The target is the ferric uptake regulation protein from Bacteria. Every statement about binding here was inferred from computed structures; nothing was measured in the laboratory.

Target sequence: MCDRCDYEHLLNRAGLDVTDNRVRVLEVVGNNNYPLSAGDIYQTLERTCSINRVTVYRILDLLVSRGLVDRISTGGRAFYYGMAPNENHRPHPHFYCKRCGQMDCLTPESLNVNSDTLRKTFPGRIDKVEIRVDGLCKNCMK

Starting antibody, heavy-chain and light-chain variable domains, each numbered sequentially: VH: EVQLVESGGGLIQPGGSLRLSCAASGLTIDYSPMSWVRQAPGKGLEWVSVLILPDITGYAGSVKGRFTISRDNSKNTLYLQMNSLRAEDTAVYYCARLLSLRGFDVWGQGTTVTVSS VL: DIQMTQSPSSLSASVGDRVTITCRASQSVDSLLNWYQQKPGKAPKLLIYAASSLQSGVPSRFSGSGSGTDFTLTISSLQPEDFATYYCQQMGSDDPFTFGPGTKVDIK

Backbone model:
Amino acid sequence: MCDRCDYEHLLNRAGLDVTDNRVRVLEVVGNNNYPLSAGDIYQTLERTCSINRVTVYRILDLLVSRGLVDRISTGGRAFYYGMAPNENHRPHPHFYCKRCGQMDCLTPESLNVNSDTLRKTFPGRIDKVEIRVDGLCKNCMK
Amino acid sequence: EVQLVESGGGLIQPGGSLRLSCAASGLTIDYSPMSWVRQAPGKGLEWVSVLILPDITGYAGSVKGRFTISRDNSKNTLYLQMNSLRAEDTAVYYCARLLSLRGFDVWGQGTTVTVSS
Amino acid sequence: DIQMTQSPSSLSASVGDRVTITCRASQSVDSLLNWYQQKPGKAPKLLIYAASSLQSGVPSRFSGSGSGTDFTLTISSLQPEDFATYYCQQMGSDDPFTFGPGTKVDIK
């Protein structure tokens, strides 16, 4: 799929108007192989366009609220952002390095939690299951 | 009960500086995005500044470079440092909690800043 | 820069009247439009968020509608405590938190 058309399609399906900045934020998040902090997203965008840092945060909040982007906790106040599951992006675990703060996507097959039985027996509504693996990355193990 | 109380307003000459304070109770500023909104006499509401978590700040164009928003978590207090004040900064300044995507759901009573020669 | 307008700028109405206030944005803000009430000498109070959602503690005679650029606040049966100035405020554009100019409602 072409990059921009794909992101415009995702916005439309979520009931959001297409704007250049919404597409640009989605492109930065979706074109990376790993989750990014809001600061990383802002720094990437400011190299190519004039965008307010508050605007980046508001777009991320909006995209999270509409299920296009996942907000991934680090256990503290900082969050990382990655694409939510869609036809081109399956649910998967994340690895967080406690020393350097780098976050990586793990393959969906590397660790899986069967939620089917839980959904059949739990009386509440389960909206999301997140899997985070904490540790030290290869570079920080030295 | 959730309460925001502003202080530090007063009369100041153009070019002067003031620091406004907003003491919070019933909410923890460390966990809550916070904002300043002002209202000139007889005029409408104007957003001034916001502090979003994690410590991301934003400013209206009319105050950028002159005003600085900050917080002291140990005192549960939000601040607005206002430098190089102008007559058009004369207003009642409100402290407000930003509830993401839902707007400003808690407001203080305001503190008055008058910039006059 | 997004421009917000409200209509009318002021109105007078009697207790029991149905009051309708409109807000227009110069570009789409989706449904990210809030309404505030401000009484003389008091801080604003959030009434409606996300165009149509009623804030906790707000009487059901207040309602909001619209999306995109055109929004409406309705008071179904005006009460003496409802005379105030009403502001819309957008959160859906790249400009962070633009307020409308306000609509003053006076009781006749």

## Round 1: light-chain L32F

Light-chain L32 sat in CDR-L1, where its greasy side chain packed against target L62. The replacement put a phenylalanine there, keeping the hydrophobic character but adding an aromatic ring.

Binding-wise, the L32F variant was predicted to be impaired, so the starting design remained the incumbent. The model could not place F32 with any certainty. A likely reason is size: the bulkier ring may not have fitted where leucine did.

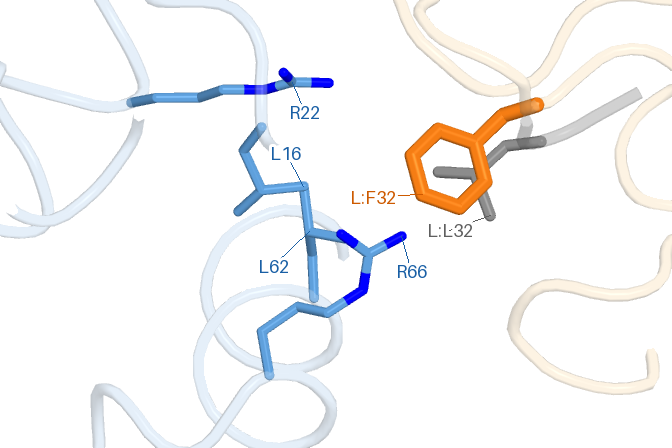
Light-chain L32F, with the old side chain in gray, the new one in orange and target residues L16, R22, L62 and R66 in blue. Throughout, dashed lines are the polar contacts of just the one model drawn; some don't hold up in repeat predictions, and the text doesn't count them.

## Round 2: light-chain S28F and D95T

Two light-chain residues changed together. S28, in CDR-L1, made a hydrogen bond to target D17. D95, in CDR-L3, had only marginal contact with target R58.

According to the prediction, the double variant bound the target far worse than the incumbent, which stayed in place. Neither new side chain had a dependable position. Phenylalanine's side chain cannot hydrogen-bond as serine's did, which probably hurt at D17, but the round could not separate that from the loss of charge at position 95.

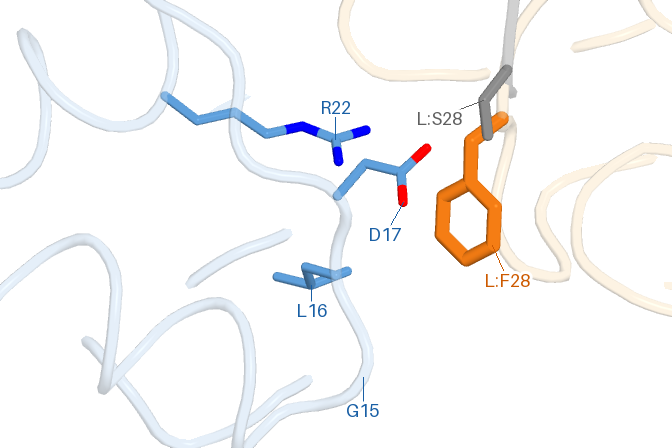
Light-chain S28F, shown with target residues G15, L16, D17 and R22.

## Round 3: light-chain S28P and D30T

Both replacements fell in CDR-L1. S28 again supplied the hydrogen bond to target D17. D30 was busier: it packed on target L16, hydrogen-bonded to the backbone of D17 and formed a salt bridge with target R22, all while sitting close to the like charge of D17 itself.

When S28P and D30T were put into the binder, predicted affinity for the target fell sharply, and the incumbent was kept. The new residues could not be positioned reliably. Threonine has no charge, so it could not have replaced the salt bridge to R22. That is a plausible cause, though proline at 28 may have contributed as much.

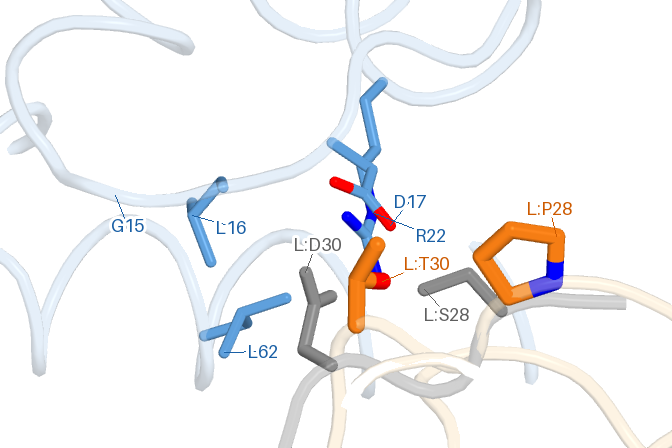
Light-chain D30T and S28P, laid onto the earlier design's pose, with target residues G15, L16, D17, R22 and L62.

## Round 4: light-chain P96A

Light-chain P96, in CDR-L3, packed on target V54. Alanine is also nonpolar, but smaller.

With P96A in place, the incumbent was predicted to be by far the better binder of the target, and it was retained. No trustworthy placement emerged for A96. The simplest inference is that alanine offered too little surface to fill proline's place.

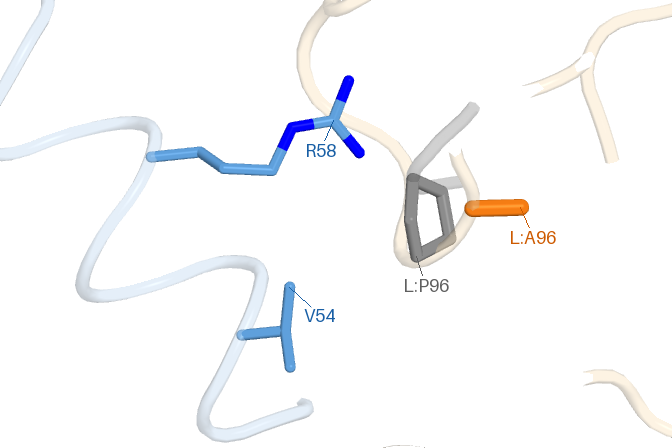
Light-chain P96A, with target residues V54 and R58.

## Round 5: light-chain S31D

Light-chain S31, also in CDR-L1, had no steady contact with the target. The replacement gave this idle position a negative charge.

Binding-wise, the S31D variant was predicted to be improved, and it became the new incumbent. D31 formed a salt bridge with target R66, and heavy-chain I52 now packed on target V54 as well. The opposite charges of aspartate and arginine probably account for much of the gain.

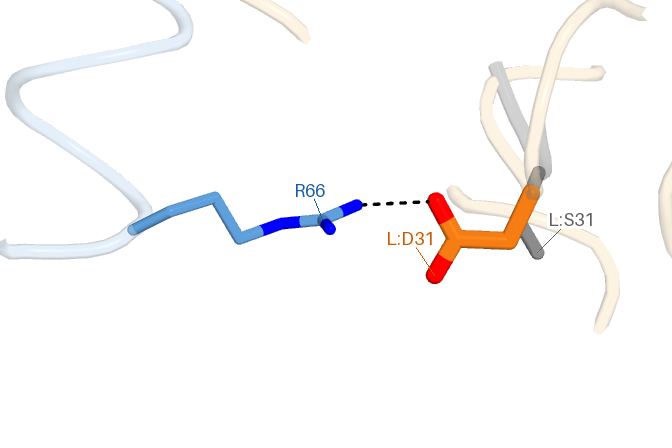
Light-chain S31D, with target residue R66.

## Round 6: light-chain D30K and L32W

Working from the S31D design, this round changed both neighbors of D31. D30 still held its salt bridge with target R22 and its contacts with L16 and D17; L32 still packed on target L62.

According to the prediction, this variant bound the target far worse than the incumbent, which was not replaced. Neither K30 nor W32 settled into a pose worth interpreting. Lysine carries the same charge as R22, so an attraction would probably have become a repulsion. How much the large tryptophan added cannot be told.

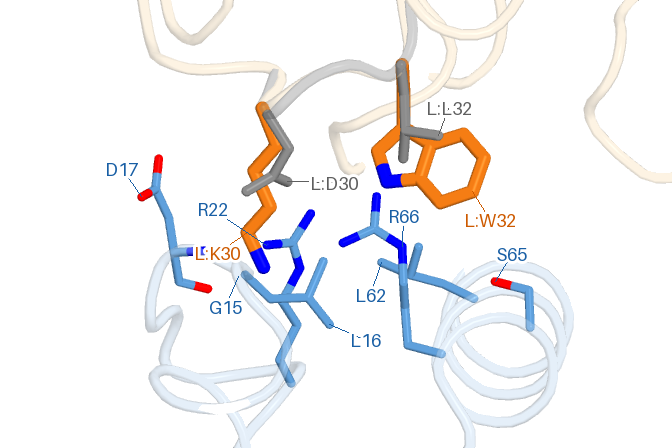
Light-chain D30K and L32W, laid onto the earlier design's pose, with target residues G15, L16, D17, R22, L62, S65 and R66.

## Round 7: light-chain D31E

This replacement returned to the position changed in round 5. Light-chain D31 held a salt bridge with target R66. Glutamate has the same charge on a slightly longer side chain.

When D31E was put into the binder, predicted affinity for the target fell, and D31 was kept. Yet E31 still formed the salt bridge with R66, so the listed contacts do not explain the drop. The extra length may have suited the site less well, but that is only a guess.

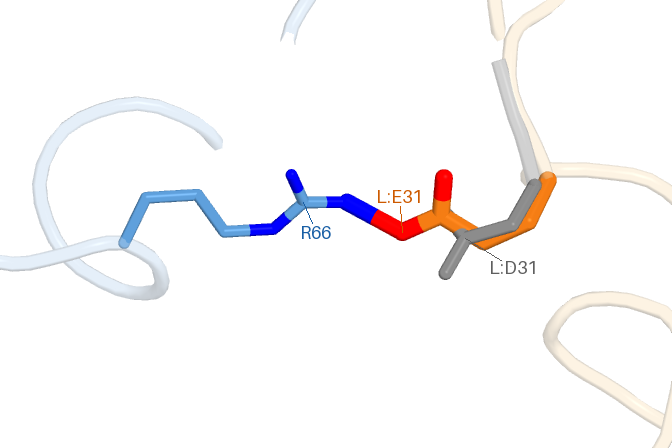
Light-chain D31E, with target residue R66.

## Round 8: heavy-chain I56E with light-chain D94L and P96E

Three residues changed at once. Heavy-chain I56, in CDR-H2, packed on target R53, V54 and Y57. Light-chain D94, in CDR-L3, hydrogen-bonded to target N21 through its side chain and to T55 and R58 through its backbone, and also packed on T55. Light-chain P96, which had leaned on V54 in the starting design, packed on R58 in this incumbent.

With all three in place, the incumbent was predicted to be much the better binder of the target, and it stood. None of the new side chains could be located with confidence. Leucine could not have kept the side-chain hydrogen bond to N21, which is one likely loss among several; the round does not say which mattered most.

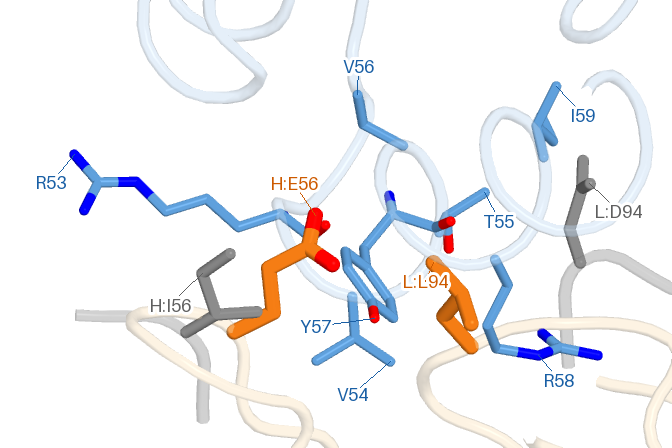
Light-chain D94L and heavy-chain I56E, laid onto the earlier design's pose, with target residues R53, V54, T55, V56, Y57, R58 and I59.

## Round 9: light-chain P96A

The replacement from round 4 was repeated, now in the design carrying D31. Here light-chain P96 packed on target R58 rather than V54.

Binding-wise, the P96A variant was predicted to be severely impaired, and the incumbent was unchanged. Again A96 had no reliable position. The inference from round 4 still fits: alanine is probably too small to do proline's packing, whichever target residue is the partner.

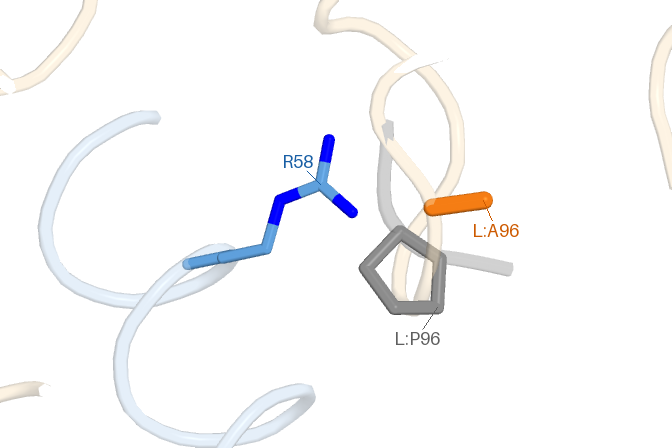
Light-chain P96A in the later design, with target residue R58.

## Round 10: heavy-chain I52L and P54E

Both residues lay in CDR-H2. Heavy-chain I52 packed on target V54 and Y57, while heavy-chain P54 had no lasting contact with the target.

According to the prediction, the double variant bound the target better than the incumbent, and it took over that role. L52 kept the packing on V54 and Y57, and E54 now packed on target A78. Against that, light-chain D94 lost its backbone hydrogen bond to T55. The new contact at A78 may have helped, but the two replacements were never tested apart, so neither can claim the gain.

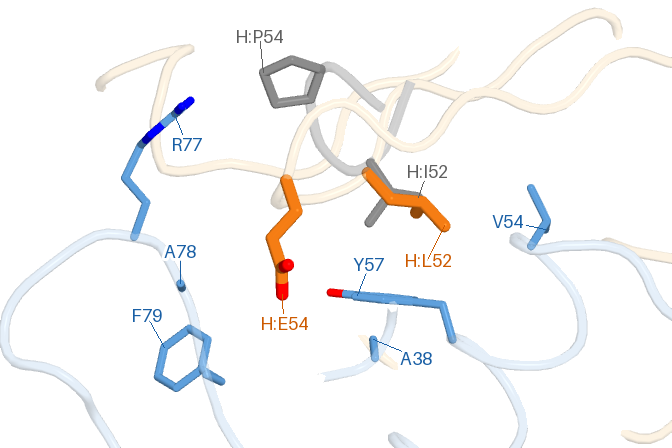
Heavy-chain I52L and P54E, with target residues A38, V54, Y57, R77, A78 and F79.

## Round 11: light-chain D31G

Light-chain D31 still held its salt bridge with target R66. Glycine removes the side chain altogether.

When D31G was put into the binder, predicted affinity for the target dropped steeply, and the incumbent was kept. G31 made no steady contact with the target, and neighboring light-chain L32 lost its packing on target L62. Losing the charge that paired with R66 is the likeliest cause.

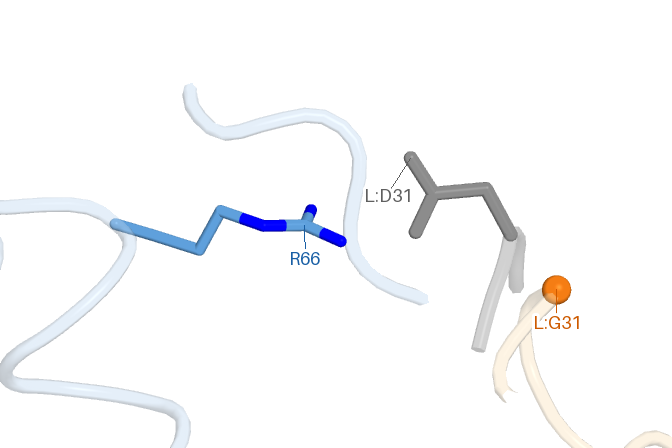
Light-chain D31G, with target residue R66.

## Round 12: heavy-chain T57I

Heavy-chain T57, near the end of CDR-H2, only grazed target V54. Isoleucine is larger and more hydrophobic.

With T57I in place, the incumbent was predicted to be about matched as a binder of the target. The replacement was not carried forward. I57 touched V54 as lightly as threonine had, although heavy-chain L53 gained packing on target Y57. A side chain with so little contact probably has little influence.

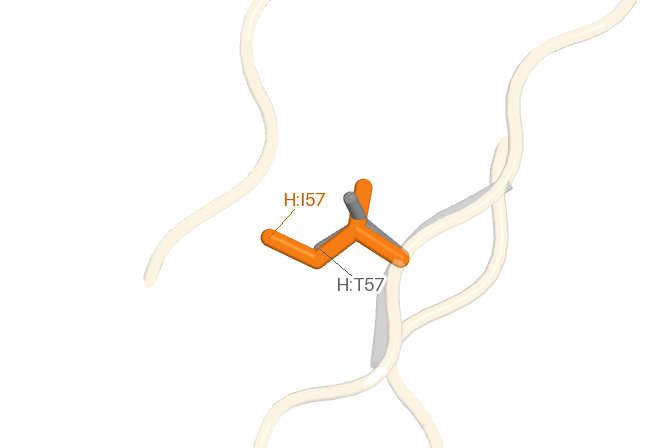
Heavy-chain T57I, with no target residue close enough to be drawn.

## Round 13: heavy-chain I56T and light-chain L32G

Each chain lost a hydrophobic side chain. Heavy-chain I56 packed on target R53, V54 and Y57; light-chain L32 packed on target L62.

Binding-wise, the double variant was predicted to be badly impaired, and the incumbent held. The model offered no firm placement for T56 or G32. Both replacements cut nonpolar surface, which probably weakened the packing, but their shares cannot be separated.

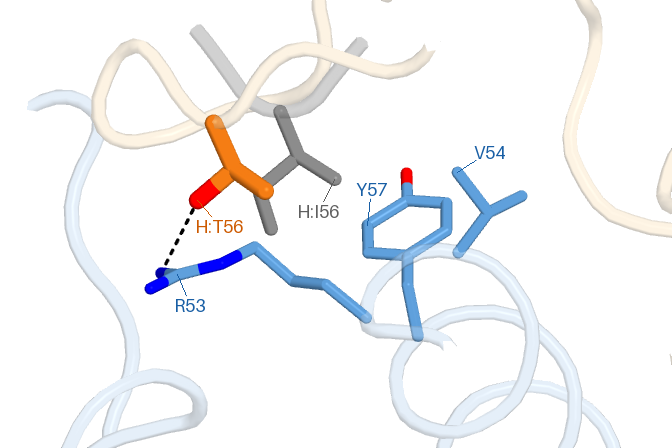
Heavy-chain I56T, with target residues R53, V54 and Y57.

## Round 14: heavy-chain L53F and light-chain S28D

Heavy-chain L53, in CDR-H2, packed on target F79. Light-chain S28 still hydrogen-bonded to target D17.

According to the prediction, this variant bound the target far worse than the incumbent, which remained. F53 actually reached more of the target, packing on Y57, R77 and F79, and there were small gains elsewhere. But heavy-chain I56 lost its packing on V54 and Y57, light-chain D30 lost its packing on L16, and D28 gave up the hydrogen bond to D17. Two negative charges side by side, D28 and D17, probably repelled each other, though L53F may share the blame.

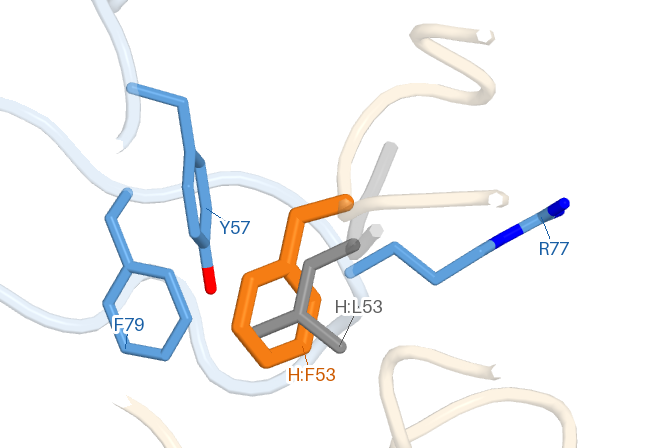
Heavy-chain L53F, with target residues Y57, R77 and F79.

## Round 15: heavy-chain Y31E and R102Q with light-chain M91E

Heavy-chain Y31, in CDR-H1, packed on target R77. Heavy-chain R102, in CDR-H3, had no steady contact. Light-chain M91, in CDR-L3, made a hydrogen bond to target R58 through its backbone.

When these three were put into the binder, predicted affinity for the target rose, and the variant became the incumbent. E31 and Q102 made no steady contact, while E91 kept the backbone hydrogen bond. Heavy-chain L53 gained packing on Y57, but heavy-chain D30 lost its packing and salt bridge with R77, and heavy-chain L101 lost its packing on D61. The contacts therefore do not explain the gain. One possibility is that a more negative binder suited a site rich in arginines; no single replacement can be credited.

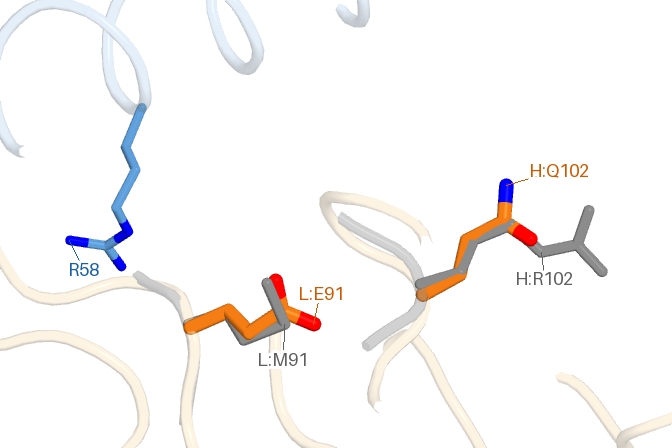
Light-chain M91E and heavy-chain R102Q, with target residue R58.

## Round 16: heavy-chain I56L and light-chain G92Q

Heavy-chain I56 packed on target R53, V54 and Y57. Light-chain G92, in CDR-L3, made a backbone hydrogen bond to target R22.

With both in place, the incumbent was predicted to be far the better binder of the target, and it was kept. L56 held R53 and Y57 but lost V54. Q92's backbone bonded to R58 instead of R22, and light-chain D94 lost its packing on T55 and its backbone bond to R58, while light-chain S93 gained packing on I59. Glutamine's added bulk may have disturbed the loop, but the effect of I56L was not isolated.

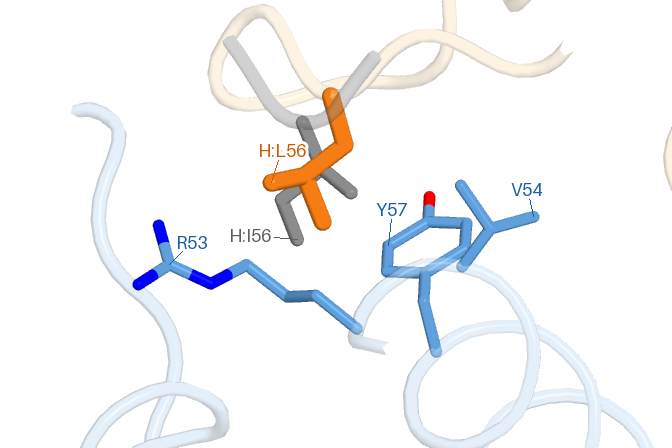
Heavy-chain I56L, with target residues R53, V54 and Y57.

## The design that came through

The overall best was the round 15 design, carrying light-chain S31D and M91E and heavy-chain I52L, P54E, Y31E and R102Q. It was predicted to bind far better than the starting antibody, with moderate confidence in its modelled interface.

Final design, heavy-chain and light-chain variable domains: VH: EVQLVESGGGLIQPGGSLRLSCAASGLTIDESPMSWVRQAPGKGLEWVSVLLLEDITGYAGSVKGRFTISRDNSKNTLYLQMNSLRAEDTAVYYCARLLSLQGFDVWGQGTTVTVSS VL: DIQMTQSPSSLSASVGDRVTITCRASQSVDDLLNWYQQKPGKAPKLLIYAASSLQSGVPSRFSGSGSGTDFTLTISSLQPEDFATYYCQQEGSDDPFTFGPGTKVDIK

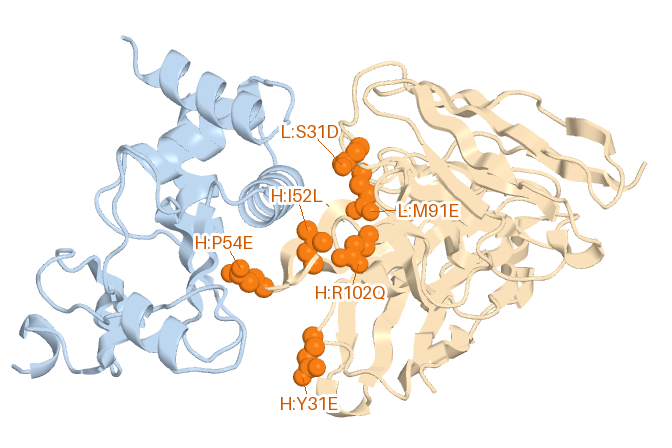
The whole final complex, with the target in pale blue, the binder in pale orange and the side chains that differ from the start as orange spheres.

## What this target wants from a binder

The clearest lesson concerned light-chain 31, where every change was tested alone. The predictions favored aspartate, facing target R66, over serine, glutamate and glycine. Charge appeared to matter, but glutamate showed that a salt bridge alone was not enough.

Light-chain 96 favored proline: alanine was predicted to be far worse in two backgrounds. Light-chain 32 favored leucine against target L62. Phenylalanine alone was worse, while tryptophan and glycine failed only in company, so the evidence against them is weaker.

Other positions carry more doubt, because their replacements always came in combinations. Heavy-chain 56 seemed to want isoleucine against R53, V54 and Y57; designs with glutamate, threonine or leucine there all fell far behind. Light-chain 28 seemed to want a small polar serine for target D17, not phenylalanine, proline or another acid. Light-chain 30 seemed to want aspartate facing R22, so a neutral or positive residue is a risk. Keeping light-chain D94 and G92 also looks prudent.

Heavy-chain L52 and E54 were favored as a pair, and heavy-chain E31 and Q102 with light-chain E91 as a trio. Heavy-chain 57 appeared tolerant. Overall, the predictions favor acids placed opposite the target's arginines and well-fitted nonpolar side chains around V54, Y57 and L62. They advise against acids crowding D17, positive charge near R22, and trimming side chains that already pack well.